Side-chain swaps in a nanobody against archaeal SepF

The target is the archaeal cell division protein SepF, with this sequence: MEKQQEKTIYLKAYPIRSYDDVKRIKDDVSSGNIVIIRFTPLVKKSLDELSKSVDELYKFVMALGGDIARLGEDRIVITPPGIKIYRESGLKY

The starting binder is a nanobody, numbered sequentially like the target: QVQLQESGGGLVQAGGSLRLSCKASGIGFYNTDRTWYRQAPGKERELVALIDPNGITKTVDSVKGRFTISRDNVQNTVYLEMNNLKPEDTAVYYCNARQGLTNLDYWGQGTQVTVSS

The two are predicted to dock like this:
Amino acid sequence: MEKQQEKTIYLKAYPIRSYDDVKRIKDDVSSGNIVIIRFTPLVKKSLDELSKSVDELYKFVMALGGDIARLGEDRIVITPPGIKIYRESGLKY
Amino acid sequence: QVQLQESGGGLVQAGGSLRLSCKASGIGFYNTDRTWYRQAPGKERELVALIDPNGITKTVDSVKGRFTISRDNVQNTVYLEMNNLKPEDTAVYYCNARQGLTNLDYWGQGTQVTVSS
Repeated sequence: MEKQQEKTIYLKAYPIRSYDDVKRIKDDVSSGNIVIIRFTPLVKKSLDELSKSVDELYKFVMALGGDIARLGEDRIVITPPGIKIYRESGLKY
Repeated sequence: QVQLQESGGGLVQAGGSLRLSCKASGIGFYNTDRTWYRQAPGKERELVALIDPNGITKTVDSVKGRFTISRDNVQNTVYLEMNNLKPEDTAVYYCNARQGLTNLDYWGQGTQVTVSS
């Protein structure tokens, strides 16, 4: 039997500084990587941009079949299809 | 920008009905809990009813059977149908959206409901 080629899955962690960063986040997740974003810069810059960015990322992840969850106070983890975020006691987020 | 605007408040006689509306912009239903709160003079703000992203609702016991929360996804509007109103329901009613992924709350300015005897 032929072995399947291994693919490196990266865990990429970076801040989101503006709504324009949403495209890069989507591209990274679509490429099969786990992304952790720190949203503190947007809280300080614009709550409206943050709300828009998060809403768009949520819709994107649901359509892709990935997963998305809050990580601590100021981070969000986003995963591609096939990687689920384990939630204790049936938490929604 | 995120905005929540309540409407439908006013003065009504006891036993009457009102429908409150909360139109939102800049935030959707997919990752938010939408909640009605109220605050009567001299009292703390209290939860009245909630609808979650999946459409599951909860209401507090004091208004159960009388108040119903619902939503219109197309208009991005949440409603509170209030029936058999009592003077004790007199309060400013506030609309809230909580975005679960950031744990941030967004509030409307409130609408006054006054129930007379």

All structures and changes in binding described here come from computation, not measurement.

The first round makes N103I+Y106P in the binder's CDR3, and the modelled complex appears far less stable than that of the starting design, which remains the parent sequence. Binder N103 originally lies against target R70 and hydrogen-bonds to it, while Y106 only grazes target L47 and S51. The variant cannot be placed reliably, so the cause is uncertain, although isoleucine cannot make a side-chain hydrogen bond and proline may distort the base of the loop.

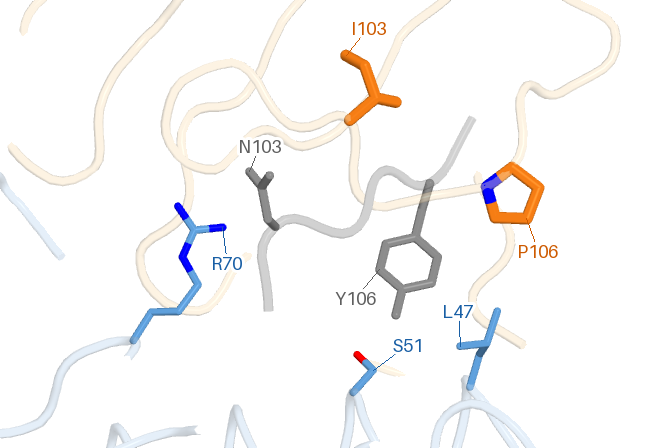
N103I+Y106P laid onto the parent pose near L47, S51 and R70, with old side chains gray, new ones orange and target residues blue. Each close-up shows one of several predicted models, with close polar atoms joined by dashes; the text counts only contacts that most of the models share.

With P53I+Q99A+G100W, the nanobody is predicted to bind less tightly than the parent sequence. Alanine gives up the hydrogen bond from binder Q99 to the backbone of target S51, as well as its packing on V54. Little comes in return, since I53 finds no lasting partner and the large W100 only brushes target R70. Binder Y30 also loses target K59, and the swaps are dropped.

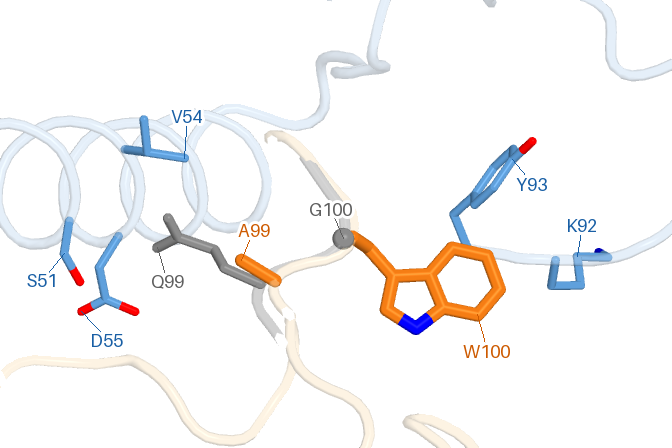
Q99A and G100W with target S51, V54, D55, K92 and Y93.

The G100L variant is expected to bind more strongly and becomes the parent sequence. Glycine at this CDR3 position hardly reaches target R70 and Y93, whereas leucine rests against Y93 and makes a backbone hydrogen bond to R70. Leucine plausibly helps twice, supplying a nonpolar surface for the tyrosine ring and restraining a backbone that glycine leaves flexible.

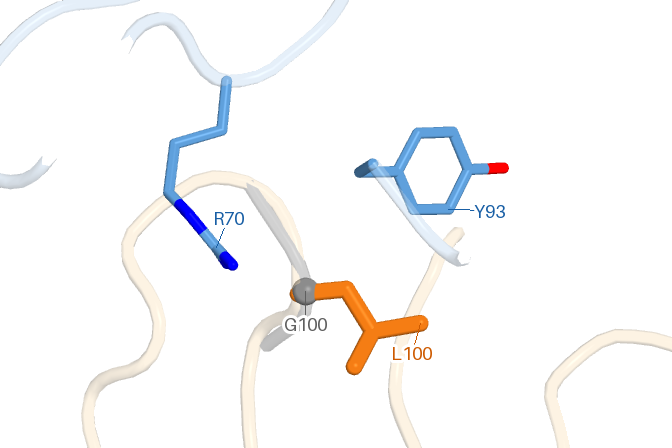
G100L with target R70 and Y93.

Carrying Y30A+N31F in CDR1, the modelled complex appears more stable than its parent, and both swaps are kept. Previously, binder Y30 lies on target Y58, and N31 contacts Y58 and Y93, hydrogen-bonding to the latter. In the shifted pose, F31 settles among target V54, I68, A69, R70 and I76, while A30 fits against V54, D55 and Y58 with a backbone hydrogen bond to D55. Binder L101 gains target F39 and R70, though V2 and G26 lose backbone hydrogen bonds. A phenyl ring suits the largely nonpolar patch between helix and strands, and a smaller neighbour may let it reach there, but the two contributions cannot be separated.

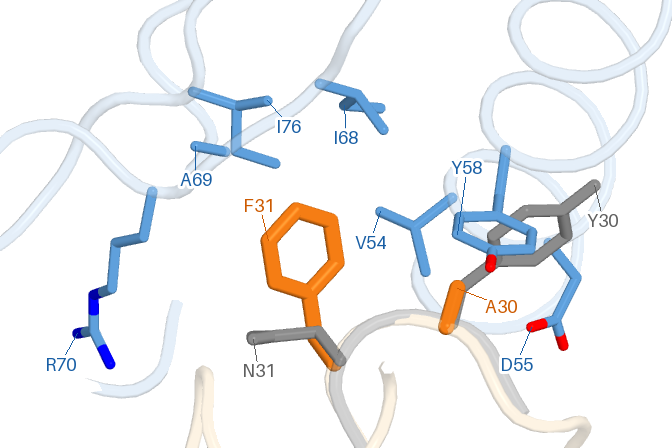
Y30A+N31F, with the old binder laid onto the new pose, beside target V54, D55, Y58, I68, A69, R70 and I76.

The next round tries A30P+P53G+T102S, which is predicted to bind much less tightly than the parent sequence and is discarded. Proline has no amide hydrogen, which fits the loss of the backbone bond from binder position 30 to target D55. Serine lacks the methyl group of T102 and keeps only a glancing contact with target V43. A new backbone hydrogen bond from binder G53 to target Y93 evidently does not compensate.

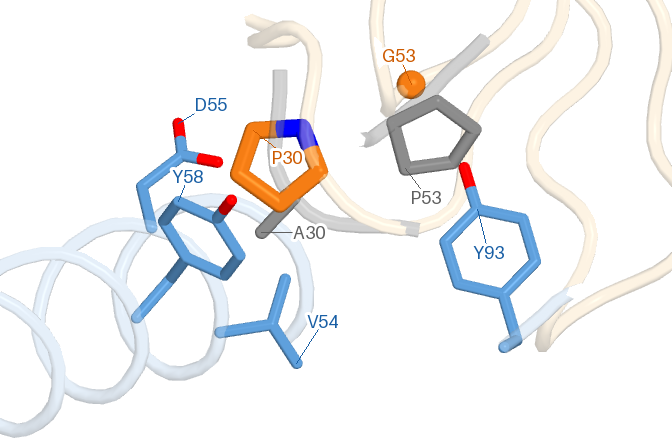
A30P and P53G with target V54, D55, Y58 and Y93.

The complex between SepF and the F31Y+D52A+L100M variant is computed to be far weaker than the parent complex. The pose moves, and binder Y31 lies on target Y58 instead of in the nonpolar patch, perhaps because its hydroxyl is costly to bury. Alanine removes the salt bridge from binder D52 to target K92, and M100 loses the backbone bond to target R70. Any of these losses could matter, and none of the swaps is kept.

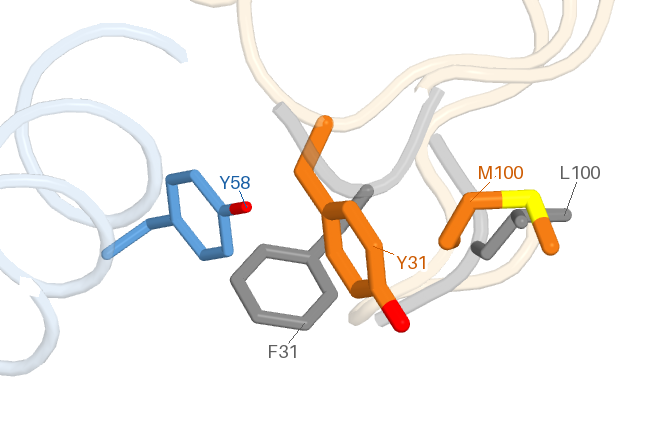
F31Y and L100M near target Y58, with the old binder laid onto the new pose.

The A30G+L101G variant is expected to bind much less strongly, leaving the parent sequence unchanged. In the parent, binder A30 sits against target V54, D55 and Y58, and L101 against F39, R70 and I76. No dependable pose emerges for the variant. Glycine presumably strips away packing surface while loosening both CDR1 and CDR3.

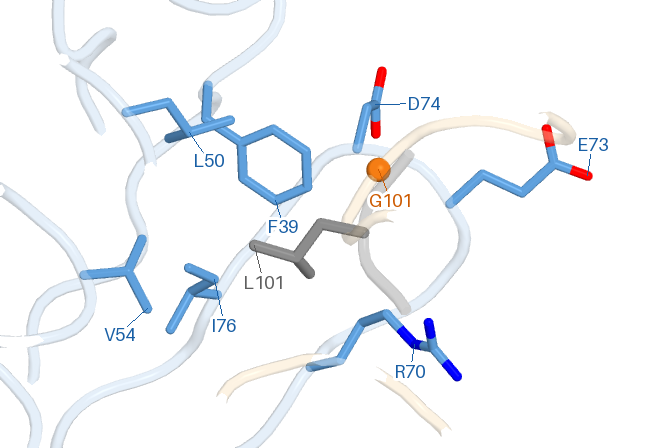
L101G with target residues including F39, L50, V54, R70 and I76.

The single swap T102I gives a binder predicted to hold SepF less tightly than the parent sequence, so threonine stays. Binder T102 rests on target V43, whereas isoleucine moves to F39 and L50 and forms a backbone hydrogen bond to R70. These contacts look attractive locally, but the pose shifts and binder A30 and F31 both lose target V54. A gain in CDR3 seems to be paid for in CDR1.

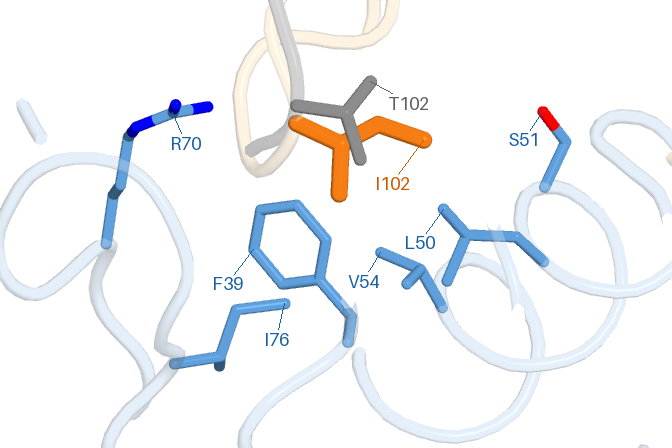
T102I, with the old binder laid onto the new pose, near target F39, L50, V54 and R70.

Carrying G28L+T102G, the modelled complex appears far less stable than its parent, and the pair is rejected. Binder G28 had made a backbone hydrogen bond to target D55, and T102 had covered target V43. The variant's placement is too uncertain to interpret, but leucine may crowd CDR1 against the target helix, while glycine has no side chain to offer V43.

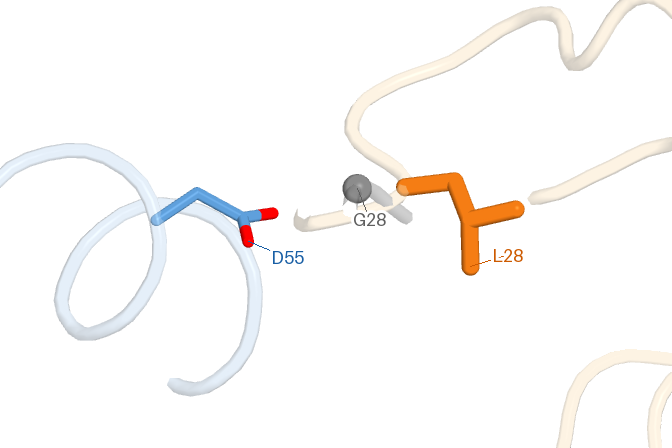
G28L laid onto the parent pose beside target D55.

With G26R+G28F+F29D in CDR1, the partners are predicted to bind much less tightly, and the parent sequence stands. In the parent, binder G28 and F29 both make backbone hydrogen bonds to target D55. Both bonds vanish in the displaced pose, although R26 gains one to target S51. The bulk of F28 and the negative charge of D29 may each hinder a close approach to the acidic D55.

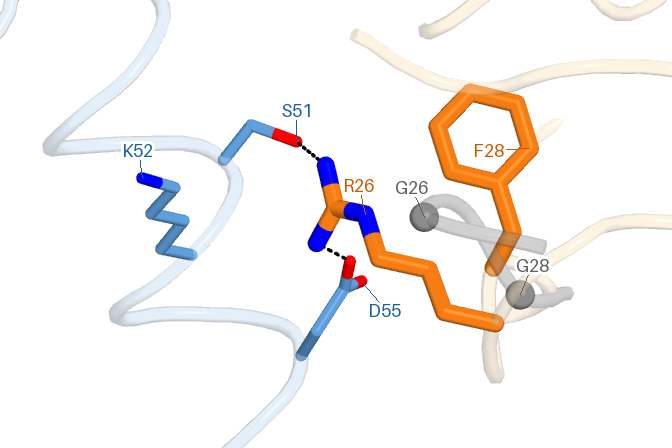
G26R and G28F near target S51, K52 and D55, with the old binder laid onto the new pose.

The G28H+D52W+L101K variant is expected to bind far less strongly and is set aside. The swaps touch three separate contacts: the G28 backbone bond to target D55, the D52 salt bridge to target K92, and the packing of L101 on target F39, R70 and I76. Lysine seems ill suited to a nonpolar site bordered by arginine, but without a trustworthy pose this remains conjecture.

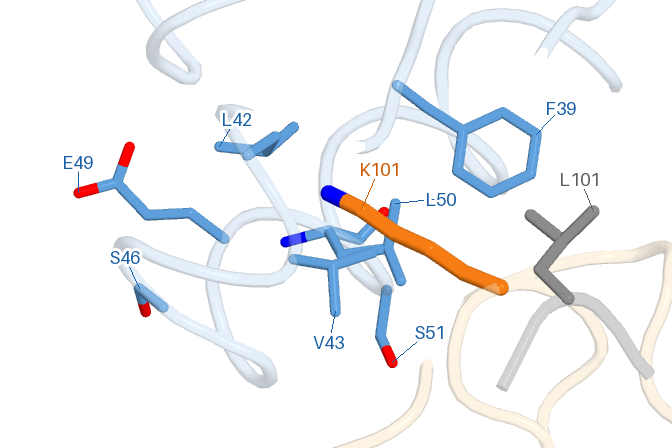
L101K laid onto the parent pose near target residues including F39, V43 and L50.

Next, G26V+T102S yields a binder predicted to hold the target much less tightly than the parent sequence, which is retained. Binder G26 had only skimmed target S51, and T102 had leaned on target V43. The variant has no well-defined pose, and these modest contacts do not explain so large a decline.

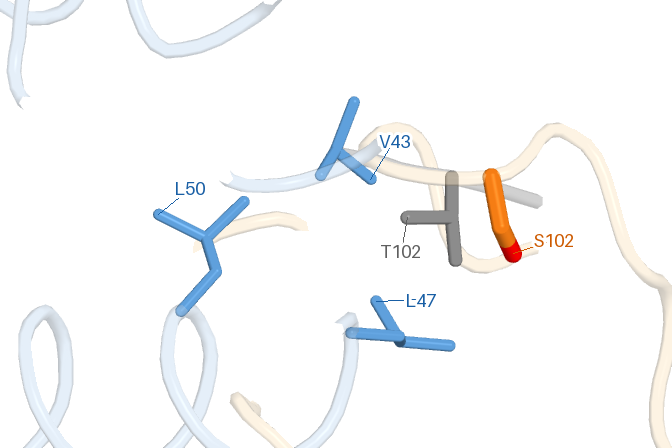
T102S with target V43, L47 and L50.

Carrying A30F+P53G, the modelled complex appears much less stable than its parent, and neither swap is kept. The nanobody docks differently, with F30 taking the patch of target V54, I68, A69, R70 and I76 that F31 occupies in the parent. Position 30 loses its backbone bond to target D55, and G53 merely brushes R70. The patch seems to attract a phenyl ring, but filling it from the neighbouring position may misalign the rest of the interface.

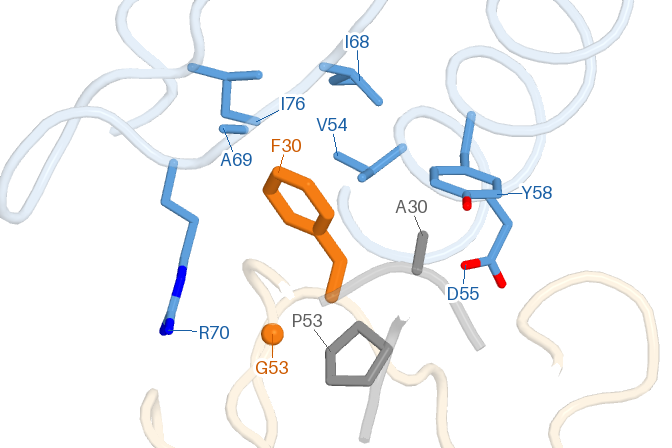
A30F+P53G with target V54, D55, Y58, I68, A69, R70 and I76.

The complex between SepF and the T32V+P53G+N54R variant is computed to be tighter, and this variant becomes the parent sequence. In CDR2, P53 had only grazed target Y58 and N54 had no lasting partner. Now G53 makes a backbone hydrogen bond to target Y93, and R54 lies along R87 and Y93. Binder V32 lightly touches Y93, and L101 gains target L50. The two arginines bring like charges close together, a cost that their broad packing surfaces may offset. No single swap can be credited, particularly as P53G has also appeared in two rejected variants.

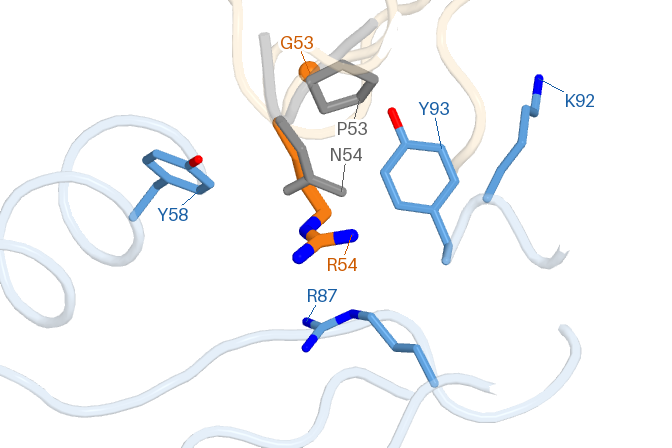
P53G and N54R with target Y58, R87, K92 and Y93.

The D52W variant is expected to bind much less strongly and is not adopted. In the new parent, binder D52 only just reaches target Y93, while tryptophan packs against target K92, so the contacts alone do not account for the result. The ring may be too bulky here, or a negative charge may be useful near K92 even without a steady salt bridge.

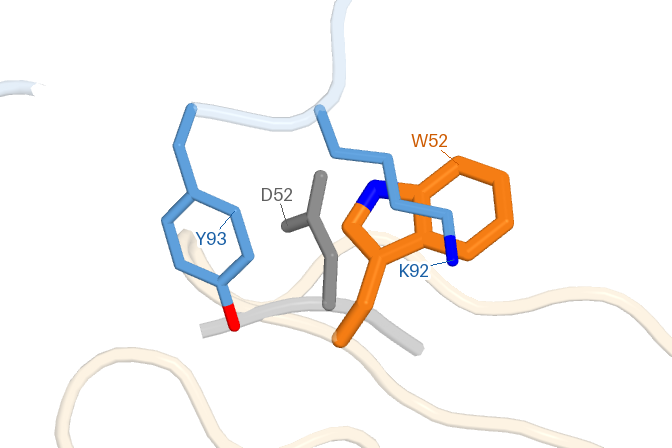
D52W with target K92 and Y93.

The swaps F31H+G53A+R54P give a binder predicted to hold SepF far less tightly than the parent sequence, and they are dropped. The more polar H31 leaves the nonpolar patch for target Y58, as tyrosine did. Binder A53 and P54 lose the CDR2 hold on target R87 and Y93. As the pose slides, some contacts of the starting design return, but binder F29 and A30 lose their backbone bonds to target D55.

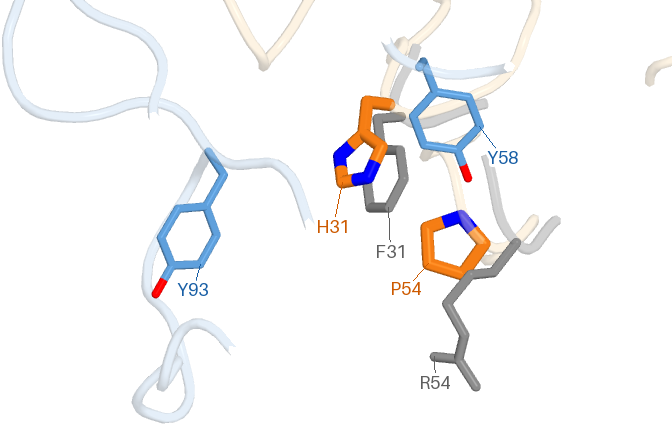
F31H and R54P near target Y58 and Y93, with the old binder laid onto the new pose.

Carrying G28V alone, the modelled complex appears far less stable than its parent, so glycine stays. Valine presses on target S51 and D55, which glycine only skims, but neighbouring binder F29 loses its backbone hydrogen bond to D55. A side chain here probably props the loop away from the helix, a reading consistent with the earlier variants bearing leucine, phenylalanine or histidine at this position.

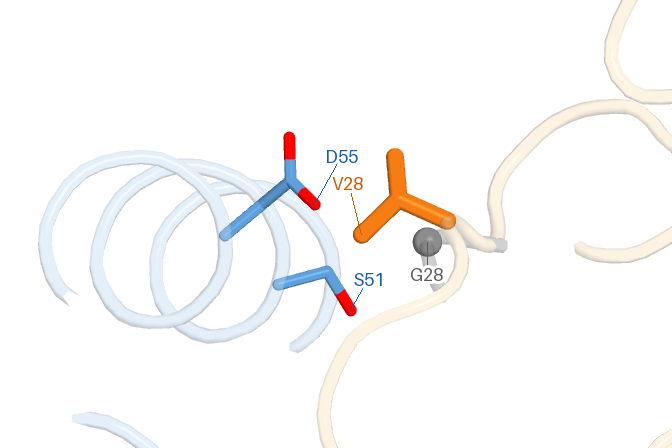
G28V with target S51 and D55.

With I27V+F29Y+V32I, the nanobody is predicted to bind much less tightly than the parent sequence, which is kept. Binder Y29 preserves the backbone bond to target D55 but loses the packing of F29 on D55, Y58 and K59, while V27 and I32 lose already faint contacts. The pose shifts, bringing the binder's own L47, L50 and K58 onto target L91. Meanwhile binder F31 and L101 leave target R70, and R54 leaves R87. Even conservative swaps in CDR1 can apparently combine to move the whole interface.

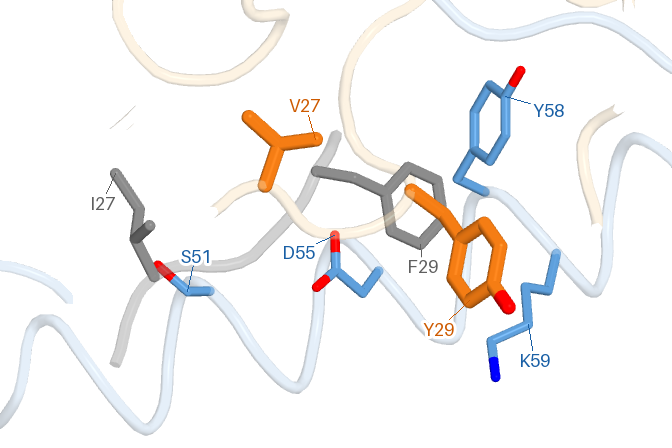
I27V and F29Y with target S51, D55, Y58 and K59.

The best design overall carries Y30A+N31F+T32V+P53G+N54R+G100L. Its interface is modelled with confidence, and it is predicted to bind far more strongly than the starting nanobody. Its sequence is: QVQLQESGGGLVQAGGSLRLSCKASGIGFAFVDRTWYRQAPGKERELVALIDGRGITKTVDSVKGRFTISRDNVQNTVYLEMNNLKPEDTAVYYCNARQLLTNLDYWGQGTQVTVSS

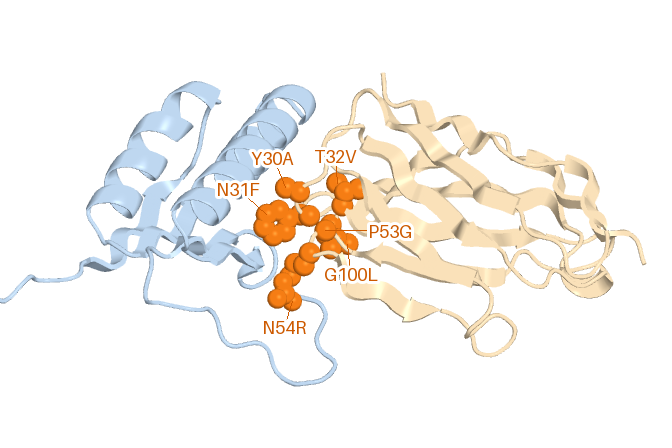
The final complex, with SepF pale blue, the nanobody pale orange and side chains that differ from the start as orange spheres.

Against SepF, the predictions favor a binder that covers the nonpolar surface between helix and strands. Phenylalanine at binder position 31 fills the patch around target V54, I68, A69 and I76, while L101 reaches F39 and L50 and T102 rests on V43. In CDR1, glycine at 28 and alanine at 30 appear to let the backbones of F29 and A30 bond to target D55. At the target's C-terminal end, Y93 is met by binder L100, the backbone of G53 and the long side chain of R54, while the acidic D33 pairs with target K92. Of the retained swaps, only G100L, which also adds a backbone bond to target R70, is supported in isolation.

The predictions disfavor a side chain at binder position 28, tryptophan at 52 and isoleucine at 102. Less directly, because the evidence comes from combined swaps, they argue against polar rings at 31, proline or bulk at 30, and glycine or lysine at 101. Added packing tends not to help when it displaces CDR1 from target V54 and D55.